Designing a nanobody against a nucleotidyltransferase domain-containing protein

A phenylalanine, set in a helix between a proline and a methionine, is the landmark of this site on a nucleotidyltransferase domain-containing protein from Thermodesulfobacteriota. All structures and binding effects here are computed predictions, not measurements.

The target: MGLPEDLRRQLEAYFAEKEGVRRVILFGSRATSQATCRSDVDLLIVIDEKLPYLERLEKFCDLLLKFPTFEWDLLVWTEEELSKGKDRPFMREILKEGQVIYEREEKS

The starting nanobody: QVQLVESGGGLVQPGGSLRLSCAASGFTVSDYTMAWFRQAPGKEREGVSWLNPLTGRTTYVDSVKDRFTISRHNANNTVYLQMNMLKPEDTAIYYCAAGGGLRSSGIEDFYLYWGQGTQVTVSS

Predicted structure:
């Protein structure tokens, strides 16, 4: 089952306001994987710009403040990094069975 | 070019100590989750220790807790793994990795950059 519907809509709005986000994929143990944490929300955030990794995490750390009742795990990759890592077993599972909860519109 | 180079492996007797080094170039170690993984013969690669770049917190798997210490030296852009009280079951190739997730730092698939590894053999 993934996310509560209210949270899903809030996340869609949140990511639509963030600059440089291509798409966001929900993954994790709630439905499909073996994660040990309960109530975790696990996101793969695909971004445009290759930044130092700490800077990527800081870009999205306000999620923790806005939604403090959840435990967040954030994986923040560029499209290129994802392409290079897509054949790794856990990444293949994410790409095959993960739920896209936000994707940037390309109209214009 | 991003590069991680491990060194300091070798043959050591049970109960001995080794210090592994991971010299990084092309990025700053304080900007990334830095980790040590190991792969014993015939086994899958497993996480050993992680260093959170936001908080500086260190984490260890239970089998090495209180025997291994991860540390970071920003001035020389190097991460270390001090291994004490070594046991035959610590025999493995040890890998340095960078760029793991915020909380799932033990999952190797989440790391962007990897070294080639250094062999540690604990045998009498």
């Amino acid at each position: 089952m993934g996310l509560p519907e209210d949270l899903r809509r809030q996340l869609e709005a949140y990511f639509a306001e963030k600059e440089g986000v291509r798409r966001v994929i929900l993954f994790g143990s709630r439905a499909t994987s073996q994660a040990t944490c309960r109530s975790d929300v696990d996101l793969l955030i695909v971004i445009d710009e290759k930044l130092p990794y700490l800077e990527r995490l800081e870009k999205f750390c306000d999620l923790l403040l806005k939604f403090p009742t959840f435990e967040w795990d954030l994986l923040v990759w560029t499209e290129e990094e994802l392409s290079k890592g897509k054949d790794r077993p856990f990444m293949r599972e994410i790409l095959k069975e993960g739920q896209v909860i936000y994707e940037r519109e390309e109209k214009s | 070019q991003v590069q991680l180079v491990e060194s300091g492996g070798g043959l050591v007797q049970p109960g001995g100590s080794l210090r592994l080094s991971c010299a990084a170039s092309g990025f700053t170690v304080s900007d990334y989750t830095m980790a040590w993984f190991r792969q014993a013969p015939g086994k899958e690669r497993e996480g050993v220790s992680w260093l959170n770049p936001l908080t500086g917190r260190t984490t260890y798997v239970d089998s090495v807790k209180d025997r291994f210490t991860i540390s970071r030296h920003n001035a020389n852009n190097t991460v270390y793994l001090q291994m004490n009280m070594l046991k035959p079951e610590d025999t493995a190739i040890y890998y340095c990795a960078a760029g793991g997730g915020l909380r799932s730092s033990g999952i190797e698939d989440f790391y962007l950059y990897w070294g080639q590894g250094t062999q540690v053999t604990v045998s009498s």

Numbering runs sequentially along each chain, without an antibody scheme. Initially, the binder's CDR3 loop meets the target's Phe90, Arg88 and the strand bearing Asp73 and Leu75, while CDR1 lies against the target's Tyr53 and Leu54. Each variant is compared with the parent sequence, the best design so far.

If we put isoleucine in place of the binder's Gly99 and aspartate in place of Phe110, should we expect improvement? No, expect a large decline. In CDR3, Gly99 grazes the target's Tyr53, while Phe110 rests on its Phe27, Leu75, Phe90, Met91 and Ile94. The variant has no reliable pose. Burying a charge there is probably costly, though the isoleucine may share the blame.

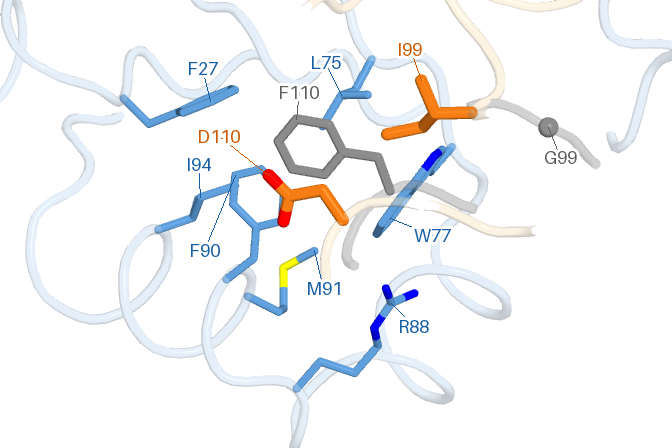
Aspartate 110 and isoleucine 99 near target Leu75 and Phe90, with old side chains gray, new ones orange and target residues blue. These views use one predicted model apiece and draw its polar contacts as dashes; the description keeps to bonds found in a majority of the models.

Do proline in place of the binder's Gly101 and methionine in place of Leu102 do anything to binding? Yes, they are predicted to strengthen it. Proline packs against the target's Leu75, which glycine only brushed. Leu102 made a backbone hydrogen bond to the target's Asp73; methionine reaches its Leu64 and Leu74 and pairs backbones with Leu74. A stiffer loop and a flexible nonpolar side chain may both suit this strand. Both enter the parent sequence.

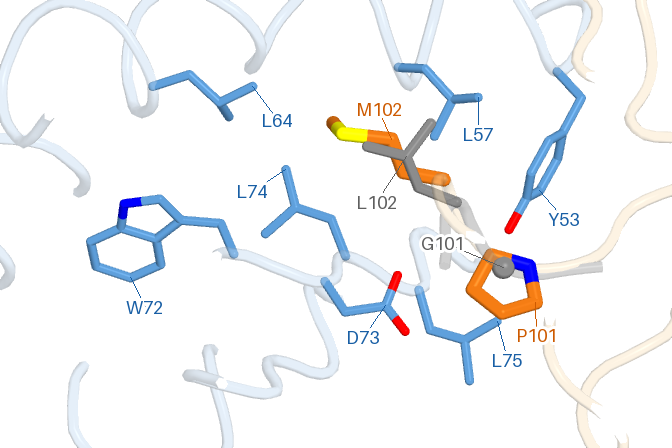
Proline 101 and methionine 102 beside target Leu64, Leu74 and Leu75.

Are lysine in place of the binder's Gly99 and leucine in place of Phe110 harmful or helpful? Very harmful, the prediction says. No trustworthy pose emerges. Lysine adds length and charge where glycine just skirted the target's Tyr53, and leucine offers less surface to the patch around its Phe90. Either could be responsible.

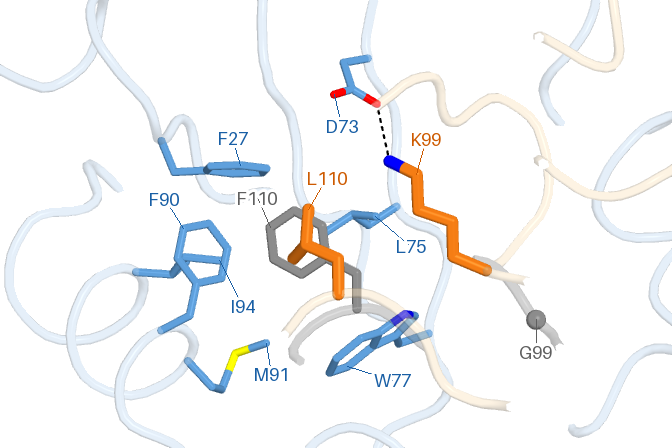
Lysine 99 and leucine 110 near target Leu75, Trp77 and Phe90.

With glycine in place of the binder's Pro101 and proline in place of Ile107, should we expect improvement? No, expect a steep fall. Pro101 lay on the target's Leu75 and Ile107 on its Phe90; now the complex cannot be modelled confidently. Since the starting design managed with Gly101, suspicion leans toward proline distorting the loop at 107.

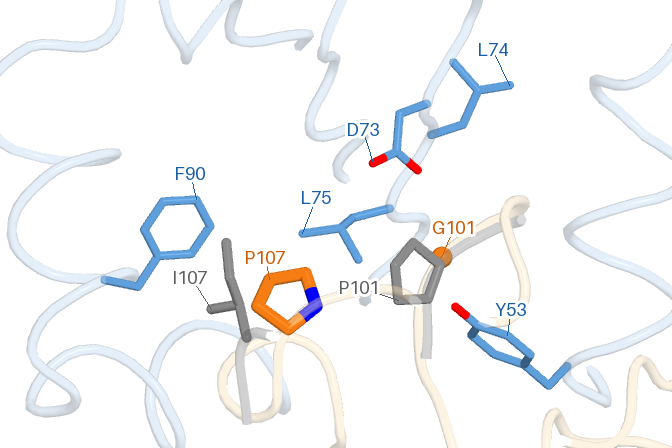
Glycine 101 and proline 107 near target Leu75 and Phe90.

Do methionine in place of the binder's Tyr32 and leucine in place of Phe110 change binding at all? Yes, they strengthen it in the model. Methionine keeps tyrosine's contact with the target's Tyr53. Leucine holds the target's Leu75 and Phe90 but releases Phe27, Met91 and Ile94, while the binder's Leu54 in CDR2 gains the target's Leu57. We cannot divide the credit, but leucine is evidently acceptable at 110, which implicates Lys99 in the earlier failure. Both substitutions are kept.

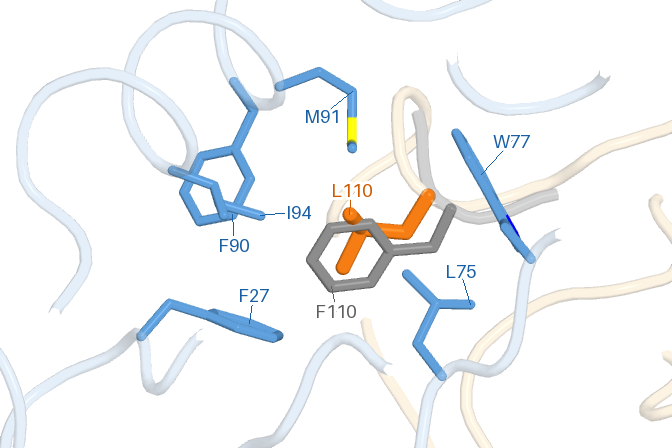
Leucine 110 among target Phe27, Leu75 and Phe90.

Are leucine in place of the binder's Asp31 and phenylalanine in place of Asp109 helpful or harmful? Severely harmful, by prediction. Asp31 packed and paired backbones with the target's Leu54. Asp109 touched the target's Arg88 and Phe90, bonding through its own backbone to Arg88 and through its side chain to Phe90's backbone. The variant has no dependable pose. Phenylalanine cannot accept that last hydrogen bond, which is one plausible cause.

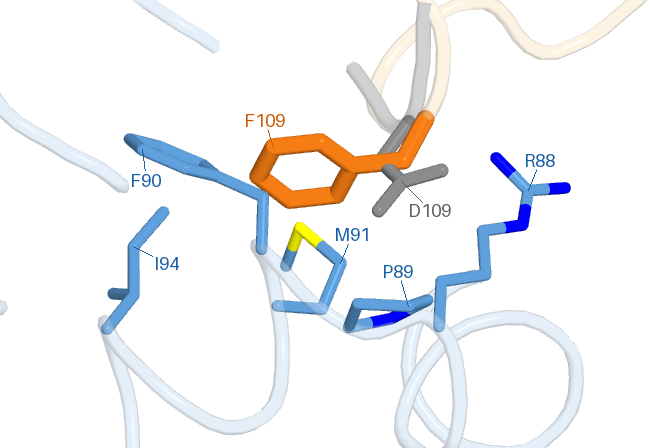
Phenylalanine 109 near target Arg88 and Phe90, with the variant laid onto the earlier pose.

If we introduced tyrosine in place of the binder's Arg103 and asparagine in place of Asp109, should the binder improve? No, expect it to fare far worse. Arg103 formed salt bridges with the target's Asp40 and Glu71, which tyrosine cannot do. Asparagine keeps aspartate's shape but drops its charge beside the target's Arg88. With no convincing pose, we cannot tell which matters.

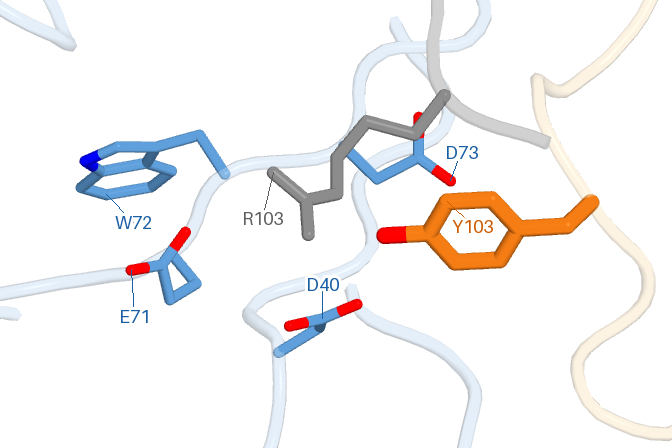
Tyrosine 103 near target Asp40, Glu71 and Asp73, superimposed on the earlier pose.

Does tyrosine in place of the binder's Gly100 affect binding? Yes, it is predicted to weaken it greatly. Glycine's backbone hydrogen-bonds to the target's Tyr53, and the variant finds no secure placement. Probably the loop passes too close for a ring, or needs a bend that glycine makes easily.

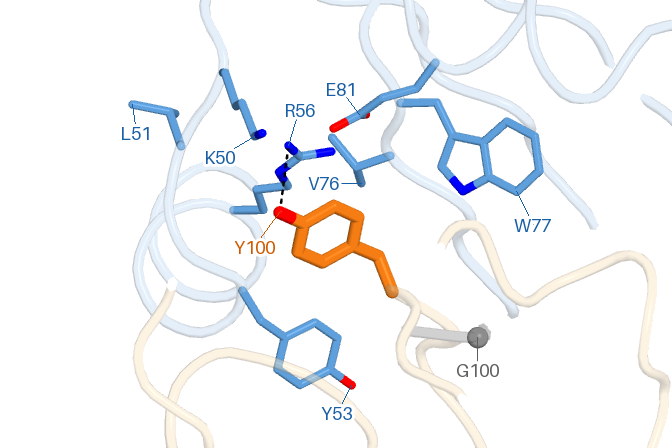
Tyrosine 100 near target Tyr53, Arg56 and Trp77.

Are isoleucine in place of the binder's Asp31 and tryptophan in place of Met32 harmful or helpful? Very harmful, apparently, in the computation. The old residues sat against the target's Leu54 and Tyr53, respectively; the new ones yield no reliable complex. Tryptophan may be too bulky, although this is also another failure involving a hydrophobic residue at 31.

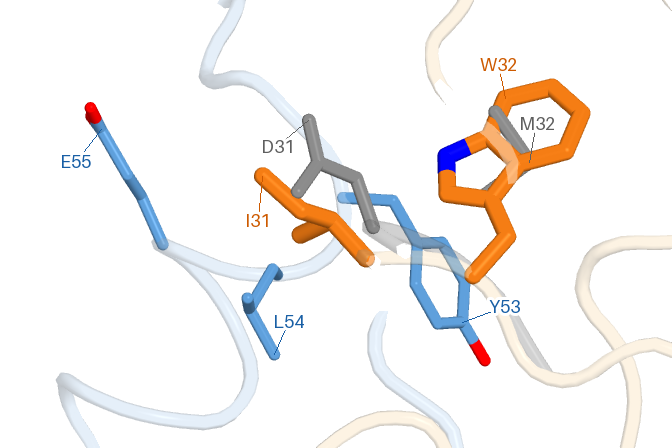
Isoleucine 31 and tryptophan 32 near target Tyr53 and Leu54, overlaid on the earlier pose.

Given glutamine in place of the binder's Ser30 and glycine in place of Arg103, should we expect improvement? No, expect no meaningful change. Glutamine, like serine, only skims the target's Leu54. Glycine loses the salt bridges but keeps the backbone hydrogen bond to the target's Asp73, and the binder's Leu54 slips off the target's Leu57. The salt bridges therefore look dispensable, so the earlier collapse more likely came from tyrosine's bulk or from Asn109. The parent sequence stays.

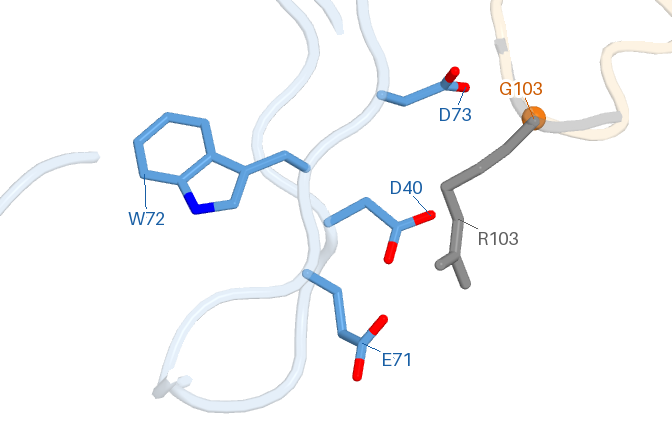
Glycine 103 beside target Asp40, Glu71 and Asp73.

Does isoleucine in place of the binder's Pro53 do anything to binding? Yes, the model has it strengthening binding. This CDR2 position stays marginal, brushing the target's Leu54 and Leu57, and now Tyr53 too. Meanwhile the binder's Met102 takes over packing on the target's Leu57 from the binder's Leu54. Removing proline may let the loops settle differently, since direct contacts explain little. Isoleucine is carried forward.

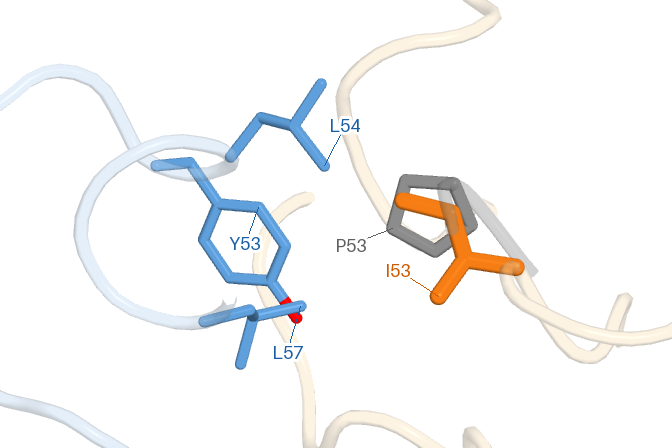
Isoleucine 53 near target Tyr53, Leu54 and Leu57.

Are isoleucine in place of the binder's Leu110 and phenylalanine in place of Leu112 helpful or harmful? Strongly harmful, as modelled. Yet position 110 still meets the target's Leu75 and Phe90, and 112 still meets its Trp77 and Glu81. The contacts do not explain the drop; exact shape may matter.

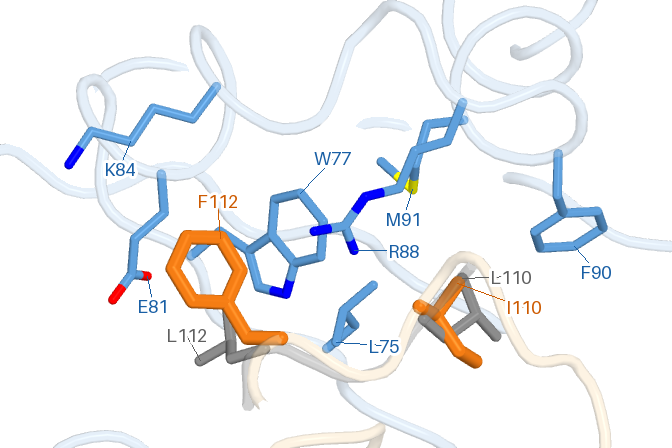
Isoleucine 110 and phenylalanine 112 against target Leu75, Trp77, Glu81 and Phe90.

If we tried phenylalanine in place of the binder's Gly100, should we expect a gain? No, expect a large loss. Where glycine bonded to the target's Tyr53, there is again no credible pose. Phenylalanine lacks tyrosine's hydroxyl, so the likely trouble is the ring itself or the loss of glycine's flexibility.

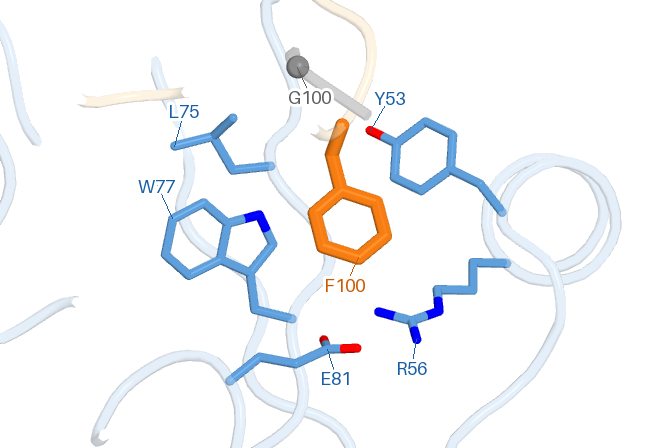
Phenylalanine 100 near target Tyr53, Leu75 and Trp77.

Do methionine in place of the binder's Leu110 and isoleucine in place of Leu112 alter binding? Yes, they sharply weaken it in the prediction. Both keep their old partners, and methionine adds the target's Phe27. The binder's Gly99 and Tyr113 even gain hydrogen bonds to the target's Tyr53 and Glu81, respectively. These contacts leave the decline unexplained, though both disappointing variants at this pair of positions give up Leu112.

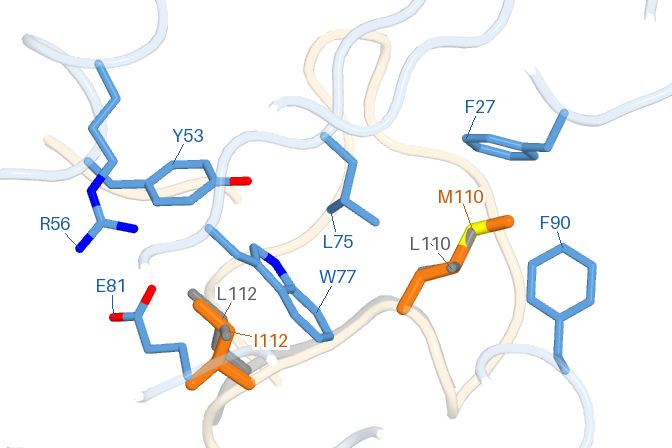
Methionine 110 and isoleucine 112 near target Phe27, Trp77, Glu81 and Phe90.

Are leucine in place of the binder's Ile107 and isoleucine in place of Asp109 harmful or helpful? Predicted to be very harmful. Both old residues lay against the target's Phe90, and the variant cannot be placed with confidence. Leucine is the milder change, so losing aspartate's hydrogen bond and its charge near the target's Arg88 is the likelier cause.

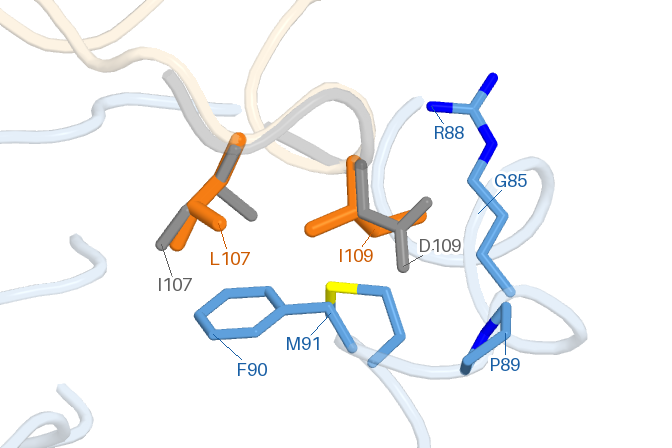
Leucine 107 and isoleucine 109 near target Arg88 and Phe90.

If we put aspartate in place of the binder's Gly99, should we expect improvement? No, expect a major decline. Glycine lightly touches the target's Tyr53, Leu75 and Trp77, and with aspartate no reliable pose remains. Since variants carrying isoleucine or lysine here also fail, lack of room seems a better explanation than any particular charge.

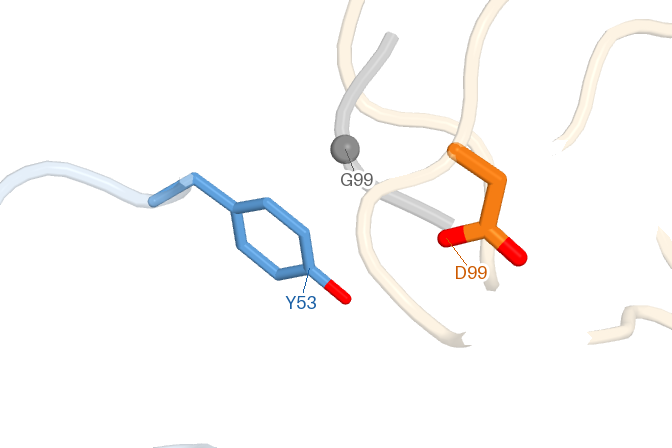
Aspartate 99 beside target Tyr53.

The best design overall is the variant that introduces Ile53, retaining Met32, Pro101, Met102 and Leu110. It is predicted to be far better than the start, with a confidently modelled interface.

Its sequence: QVQLVESGGGLVQPGGSLRLSCAASGFTVSDMTMAWFRQAPGKEREGVSWLNILTGRTTYVDSVKDRFTISRHNANNTVYLQMNMLKPEDTAIYYCAAGGPMRSSGIEDLYLYWGQGTQVTVSS

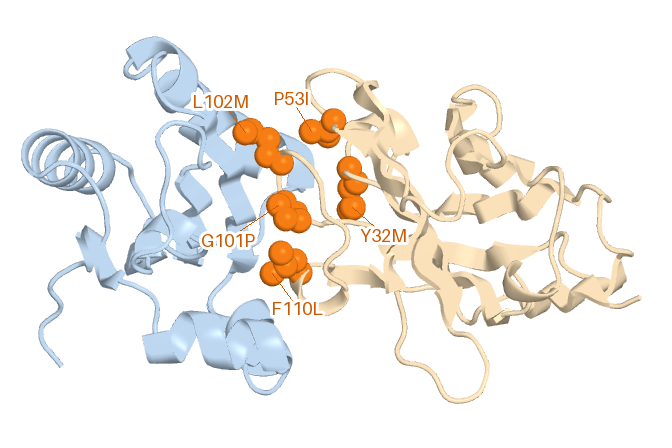
The final complex, with the target pale blue, the binder pale orange and side chains that differ from the start as orange spheres.

So what does this target want? The predictions favor a CDR3 that hydrogen-bonds through its backbone to the target's Tyr53, Asp73, Leu74 and Arg88, with well-fitted nonpolar side chains alongside. That means the binder's Pro101 on the target's Leu75, Met102 on its Leu57 and Leu74, Ile107 and Leu110 on its Phe90, and Leu112 on its Trp77. Around the target's Tyr53 and Leu54, they favor the binder's Asp31, Met32 and Ile53, with Thr33 supplying a hydrogen bond to Tyr53.

They also favor keeping the binder's Asp109, although it is never replaced alone, whereas Arg103's salt bridges appear optional. The clearest things to avoid are aspartate at binder position 99 and aromatic rings at 100; glycine is the safest choice at both. Even conservative paired swaps at 110 and 112 fare poorly, so added contacts alone are no sign of a better design.